# Design review: a minibinder for a Bacteroidota plasmid stabilization protein

A tryptophan on a short strand marks one end of the binding site on this plasmid stabilization protein from unclassified Bacteroidota. Beyond it runs a helical surface where hydrophobic side chains lie among glutamates and aspartates.

Target sequence: MAKQLTVRWTEQALDSFEDMALQLIENWNYKIAQDFDNDVQELIERLENNAKLCPPSKVKKLRKCVFHKNASLIYRVKSSTIELITFIDNRSNHHF

The starting design is a 64-residue minibinder that lays two helices along this surface.

Starting sequence: SEEIIRALERRLAKKQETFEKVKQRLLRENGGSYLTDDDKEELAHLAELLAILFPRAIRVEEAQ

Predicted complex (target, then binder):
């Protein structure tokens, strides 16, 4: 059977994901955070099937998925791995 | 390792803090002293969500 790319979470991706979900819970409610989590899981499934789904970012070798009105995922593709680097707030000043 | 355990403890503490913040907000909305049945249901759903969020992220690190 063909080998599917493995998704690997960096510590920064874990921390930023959790912080965003917790902020949504605190500022809004659990349903908004659950929808965010569902969007992230759907995005990860799509990446597993198409590692080059999202366009390159301004930073070399990194790709940027704008998958939520307030959030984007920064990731990179390694030989057998999709490495999740960080989630970012679309309204922040960032260089990706 | 001890670094992994500390990271897990920090993430758990953040979730406990968020749960408590929501509970205190609900109490304040009721004048400070009680939770309605709807409030208790909301907290139960929140607890279920918090339990799900953490394990998904951790599975990547436990291959070793």
């Amino acid at each position: 059977m063909a080998k599917q790319l493995t998704v690997r979470w960096t510590e920064q991706a874990l921390d930023s994901f959790e912080d965003m979900a917790l902020q949504l819970i605190e500022n809004w409610n659990y349903k908004i955070a659950q929808d965010f989590d569902n969007d992230v899981q759907e995005l990860i499934e799509r990446l597993e099937n198409n590692a080059k789904l999202c366009p390159p970012s301004k930073v070399k070798k990194l790709r940027k998925c704008v998958f939520h009105k307030n959030a984007s995922l920064i990731y990179r593709v390694k030989s057998s791995t999709i490495e999740l680097i960080t989630f970012i707030d679309n309204r922040s000043n960032h260089h990706f | 390792s001890e670094e992994i355990i500390r990271a897990l403890e920090r993430r758990l503490a953040k979730k406990q803090e968020t749960f408590e913040k929501v509970k205190q907000r609900l109490l304040r909305e009721n004048g400070g002293s009680y939770l309605t049945d709807d409030d208790k249901e909301e907290l139960a759903h929140l607890a279920e969500l918090l339990a799900i969020l953490f394990p998904r992220a951790i599975r990547v690190e436990e291959a070793q």

All structures and binding changes described here come from a computational model, and none is measured. Each variant is built on and compared with the incumbent, the best design so far.

## Helix 1 and the acidic patch

K15F is predicted to strengthen binding greatly and becomes the incumbent. The lysine, on binder helix 1, forms a salt bridge with target E18, whereas the phenylalanine lies against both E18 and L22. An exposed salt bridge competes with water, so covering the leucine and the glutamate's hydrocarbon stem is plausibly worth more. At the binder's far end, Q64 gains a hydrogen bond to the backbone of target W9, while binder E61 comes near the like charge of target E11.

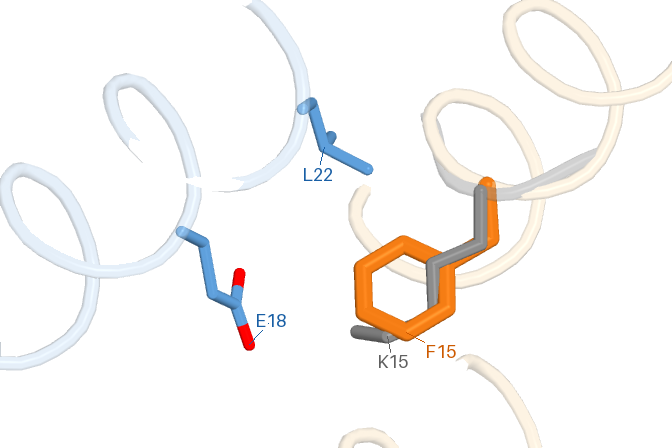
K15F with target E18 and L22, showing the old side chain in gray, the new one in orange and target residues in blue. Dashes in these pictures mark polar contacts in a single prediction; the discussion ignores those that don't recur across predictions.

A7S+R11H+E61L is superior by the score, and all three substitutions carry forward. Binder position 7 only grazes target E11 with either side chain. H11 gives up the arginine's salt bridges to target E11, D15 and E18, but hydrogen-bonds to D15 and E18 and rests against L14 and E18. On helix 2, L61 replaces a likely repulsion from target E11 with nonpolar contact to E11 and L14. Binder K14 also gains salt bridges to target D15 and E18, which may compensate for the arginine. The benefit cannot be assigned to one substitution.

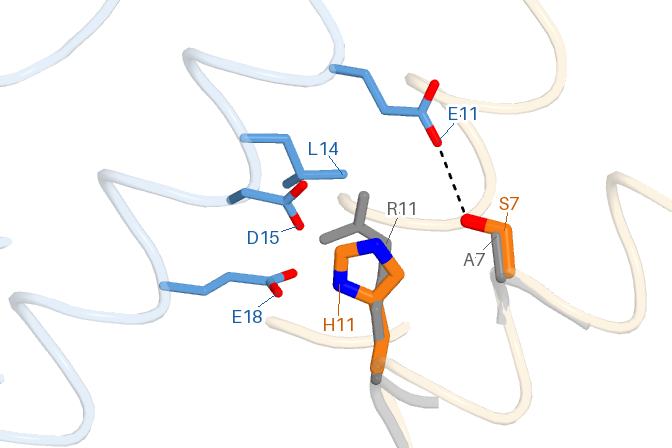
R11H and A7S with target E11, L14, D15 and E18.

## The charged flanks

I52K leaves predicted binding about the same, so the incumbent stays. The isoleucine, on helix 2, has no consistent contact with the target. The lysine reaches target D37 to form a salt bridge, and binder R56 settles against target F17. Since R56 already pairs with that aspartate, another positive partner may add little.

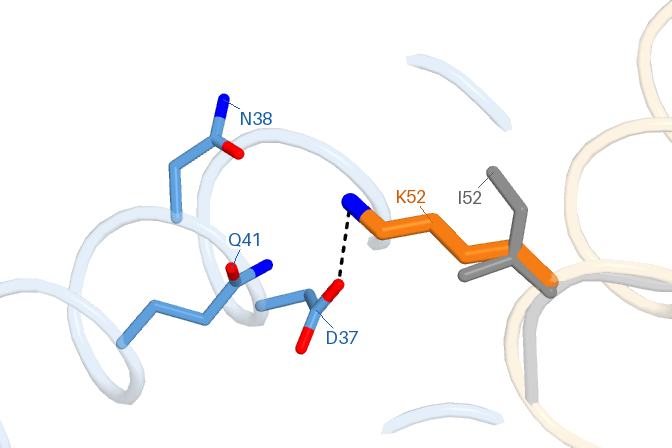
I52K with target D37, N38 and Q41.

K14R+T18V+R25K is computed to be neutral and is not kept. Along helix 1, R14 retains salt bridges to target E18 and D19, loses the one to D15 and adds contact with L22. V18 touches the same target residues as the threonine, L22, I25 and E26, without its hydrogen bond to E26. K25 loses the arginine's hydrogen bond to the target E26 backbone, while binder R10 gains a salt bridge to target E11. These changes may be individually small, or they may cancel.

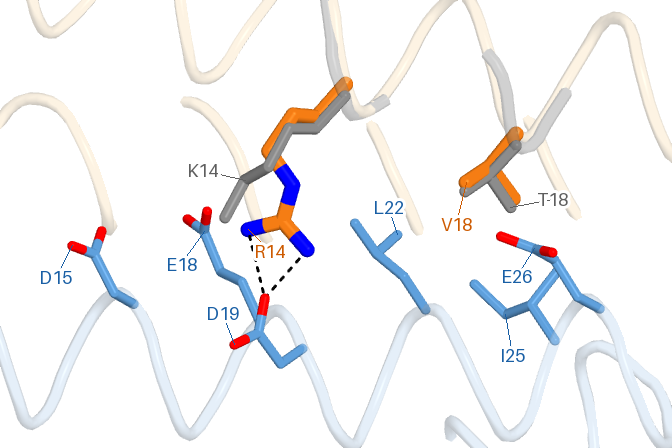
K14R and T18V with target D15, E18, D19, L22, I25 and E26.

## Helix 2 and the tryptophan

V60L is predicted to weaken binding sharply and is dropped. Near the end of helix 2, the valine fits against target W9 and L14, but the leucine keeps only W9. Other contacts also disappear: binder L61 with target E11, binder E42 with target Y30, and binder R25 with the target E26 backbone. Such distant losses suggest that leucine fits this spot poorly and shifts the whole binder.

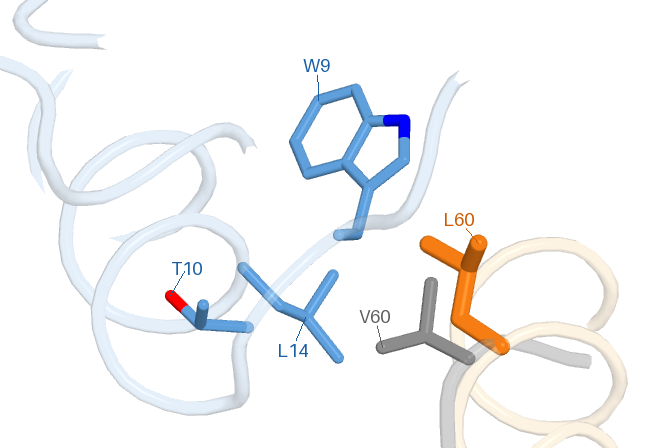
V60L with target W9, T10 and L14.

L46F+R56I+L61I is far inferior by the score, and the incumbent stands. All three sit on helix 2. F46 keeps target I25 but loses Y30, and I61 loses the leucine's hold on target E11 and L14. I56 trades a salt bridge with target D37 for hydrophobic contact with W9, L14 and F17. Binder E48 picks up target Y30, but binder T18 comes away from target I25 and E26. The new contacts may come at the expense of how helix 1 sits, though no single substitution can be blamed.

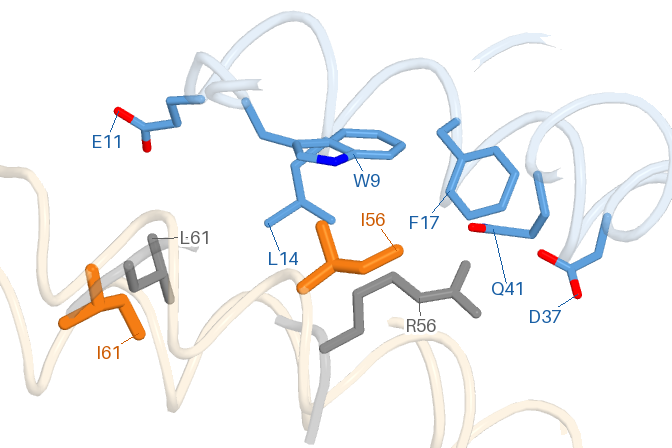
R56I and L61I with target W9, E11, L14, F17, D37 and Q41.

## Around target L22 and I25, and the binder loop

L50F makes no appreciable difference to predicted binding and is not adopted. The helix 2 leucine only brushes target L22 and I25, while the larger ring makes full contact with both. Other binder side chains already lie against these residues, so there may be little left to bury.

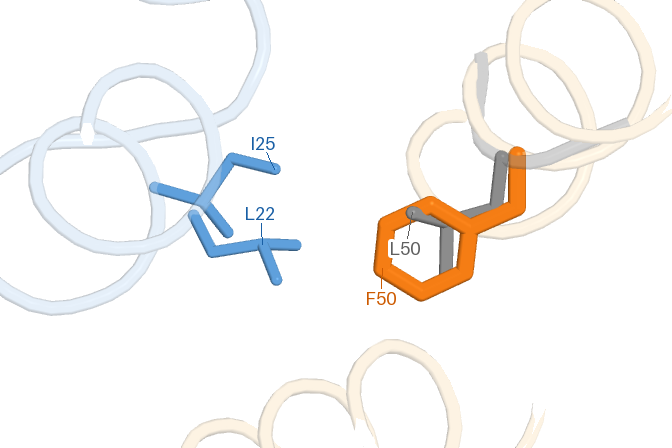
L50F with target L22 and I25.

T18D is computed to be highly unfavorable and is discarded. The helix 1 threonine nestles against target L22, I25 and E26 and hydrogen-bonds to E26. The variant cannot be placed reliably on the target, so its contacts are unknown. A likely cause is the cost of putting a carboxylate between hydrophobic side chains and beside another acid.

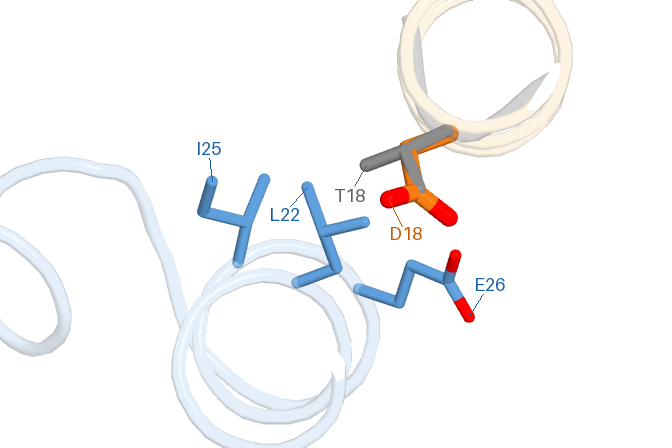
T18D, overlaid on the incumbent's pose, with target L22, I25 and E26.

S33D is level with the incumbent by the score and is left out. Neither side chain at this binder loop position engages the target consistently. A salt bridge appears between binder R10 and target E11, with no evident benefit.

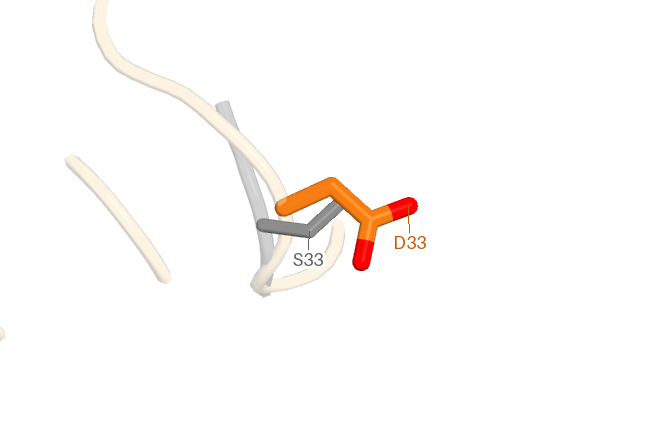
S33D, with no target residue near enough to draw.

T18V has essentially no effect on predicted binding, and the threonine stays. Valine has a similar branched shape and keeps contact with target L22 and I25, although it loses E26. Taken with the aspartate result, this suggests that a compact, uncharged side chain matters more here than the hydrogen bond.

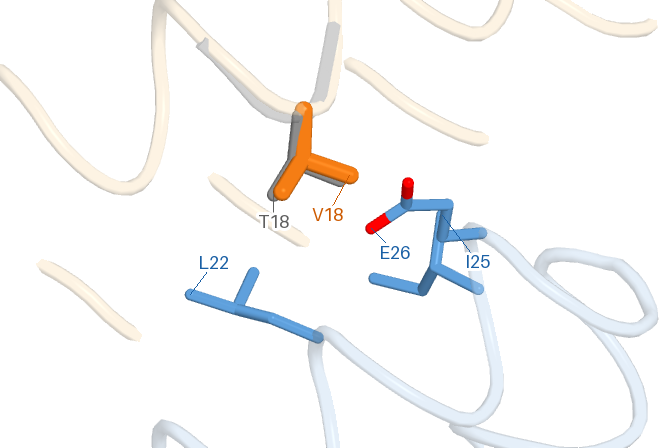
T18V with target L22, I25 and E26.

## From target Y30 to the strand

F15K+L46M+L49I is predicted to weaken binding greatly and is rejected. Restoring K15 recovers its salt bridge to target E18 but gives up contact with L22, and binder K14 loses its bridges to target D15 and E18. On helix 2, M46 keeps target I25 and loses Y30, while I49 keeps target Y30 and exchanges I25 for Q34. The reversal at position 15 probably contributes, given the large effect of K15F alone, but the share of the other substitutions is unknown.

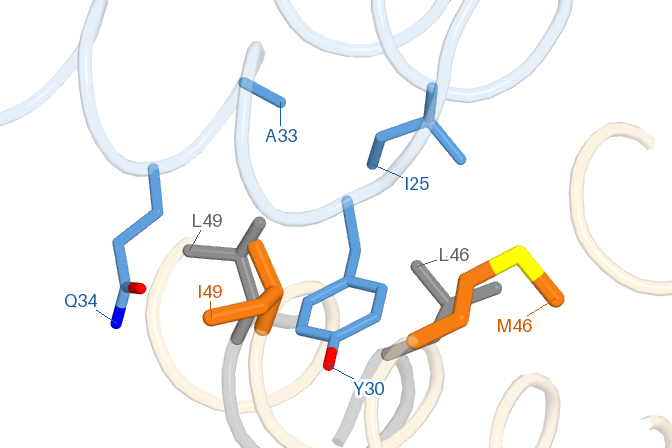
L49I and L46M with target I25, Y30, A33 and Q34.

K21Q+A57L+V60L is much inferior by the score and goes no further. In the incumbent, K21 forms a salt bridge with target E26, A57 sits against target L14, and V60 touches target W9 and L14. The variant yields no trustworthy bound arrangement to compare. V60L is already very unfavorable alone and could account for the result. Crowding at position 57 and the lost charge at 21 may add to it.

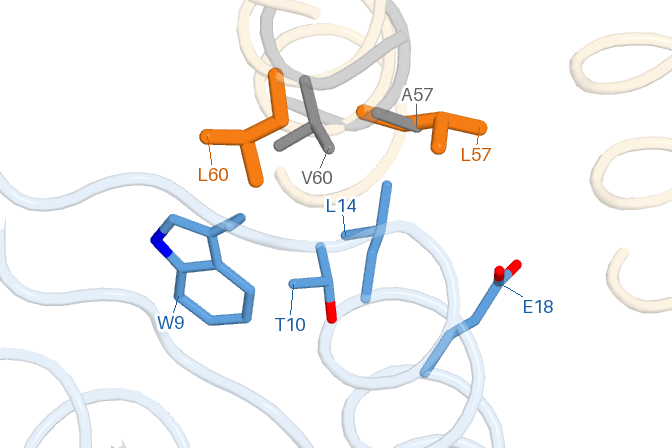
V60L and A57L with target W9, T10, L14 and E18.

K14E+L61Q+Q64V is computed to be strongly unfavorable, leaving the incumbent in place. Binder K14 pairs with target D15, E18 and D19, whereas a glutamate there faces the like charges of E18 and D19. Q61 loses the leucine's contact with target E11 and L14, and the terminal V64 loses the hydrogen bond to the target W9 backbone. Charge reversal is an obvious suspect, but every substitution here removes an interaction.

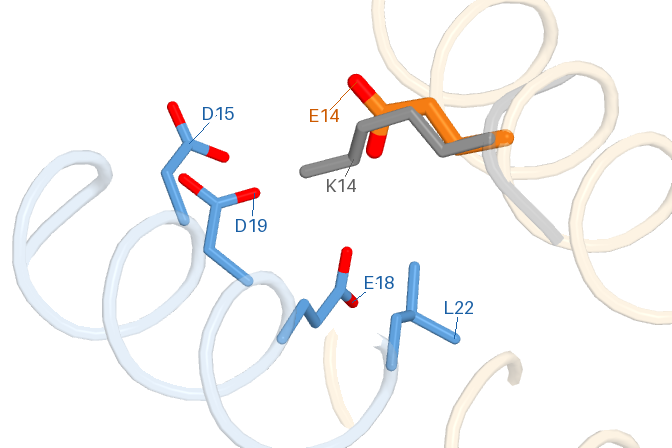
K14E with target D15, E18, D19 and L22.

## The middle of helix 2

L49F+I52K+P55K is predicted to strengthen binding and becomes the incumbent. L49 touches target I25 and Y30, while the phenylalanine keeps I25, leaves Y30 and extends across A33, Q34 and D37. K52 forms a salt bridge with target D37. K55 has no lasting target contact, although replacing a proline generally favors a regular helix. Binder R56 gains contact with target W9 and F17, and binder L61 loses target L14. Because I52K is neutral alone, the gain probably involves the broader ring, the proline's removal or the combination.

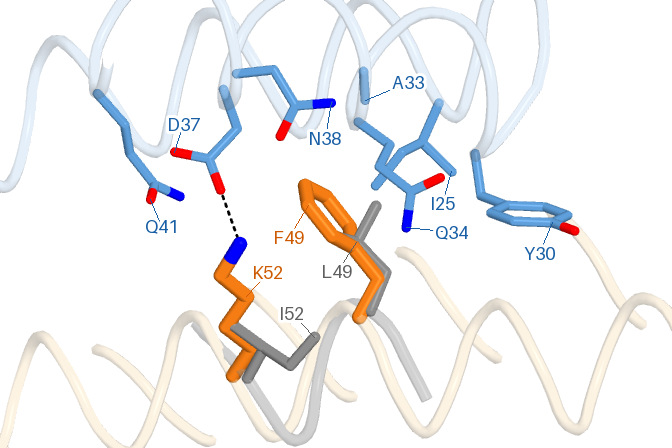
L49F and I52K with target I25, Y30, A33, Q34, D37, N38 and Q41.

## The rim and the outer surface

E42D+V60I+Q64N is computed to be about neutral and is not carried forward. The shorter D42 keeps only a glancing contact with target Y30. N64 preserves the hydrogen bond to the target W9 backbone and adds one to R8. I60 holds both target W9 and L14, as valine does, though binder R56 loses its contact with that tryptophan. The contrast with V60L suggests that position 60 suits side chains branched at the beta carbon, with the caveat that isoleucine is not tested alone.

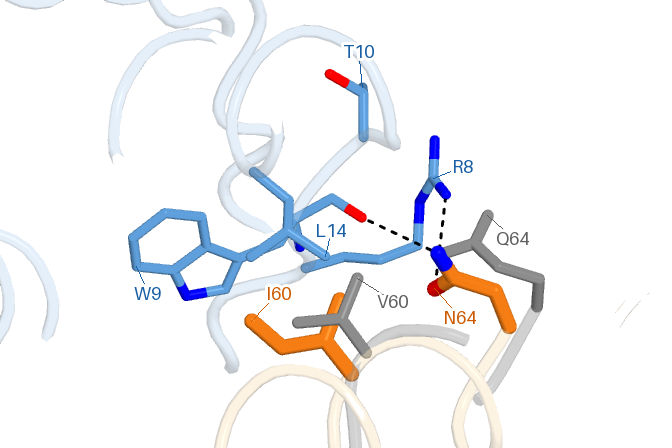
V60I and Q64N with target R8, W9, T10 and L14.

I5E+E17A+E62L is neither superior nor inferior by the score, so the incumbent remains. Binder positions 5 and 17 on helix 1 and 62 on helix 2 make no persistent target contact before or after, which fits the result. Binder K14 lies more closely against target E18, to no apparent effect.

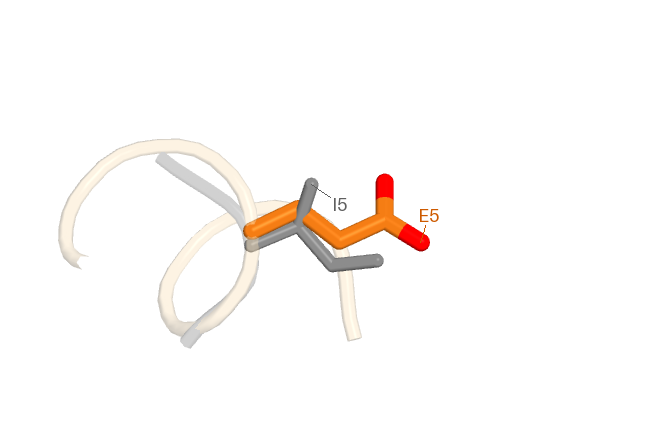
I5E, with no target residue close enough to show.

## The whole interface

The best design overall carries A7S+R11H+K15F+L49F+I52K+P55K+E61L. It is predicted to bind far more strongly than the starting design, and its interface is modelled with confidence.

Final sequence: SEEIIRSLERHLAKFQETFEKVKQRLLRENGGSYLTDDDKEELAHLAEFLAKLFKRAIRVLEAQ

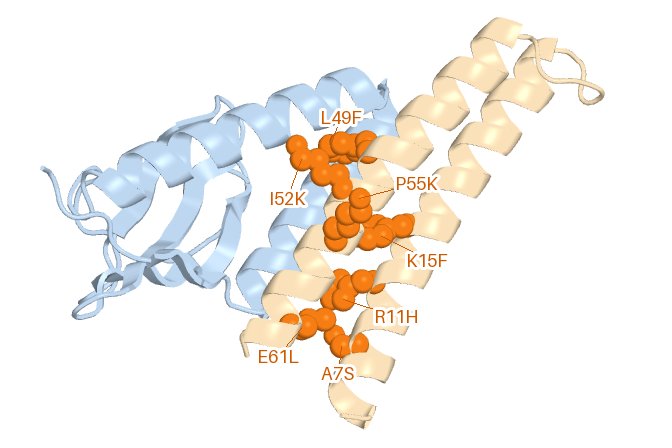
The final complex, with the target in pale blue, the binder in pale orange and side chains that differ from the start as orange spheres.

The predictions favor a binder that covers the target's hydrophobic stripe and meets the surrounding acids with positive or hydrogen-bonding side chains. On helix 1, the clearest preference is phenylalanine over lysine at position 15, against target E18 and L22. Position 18 suits a compact, uncharged threonine or valine. Binder R10, H11, K14 and K21 complement target D15, E18, D19 and E26, although none is tested alone.

On helix 2, the favored design has L46 against target I25 and Y30, F49 spanning target I25 to D37, and R56 pairing with target D37 beside W9 and F17. Toward the strand, it has a small residue at 57, valine at 60, where isoleucine also appears tolerated, and leucine at 61.

The predictions argue against aspartate at binder position 18 and leucine at 60 and, less directly, against acids at 14 or 61. An extra salt bridge from position 52 alone, a larger side chain at 50, and the substitutions tried away from the interface at 5, 17, 33 and 62 bring no computed gain.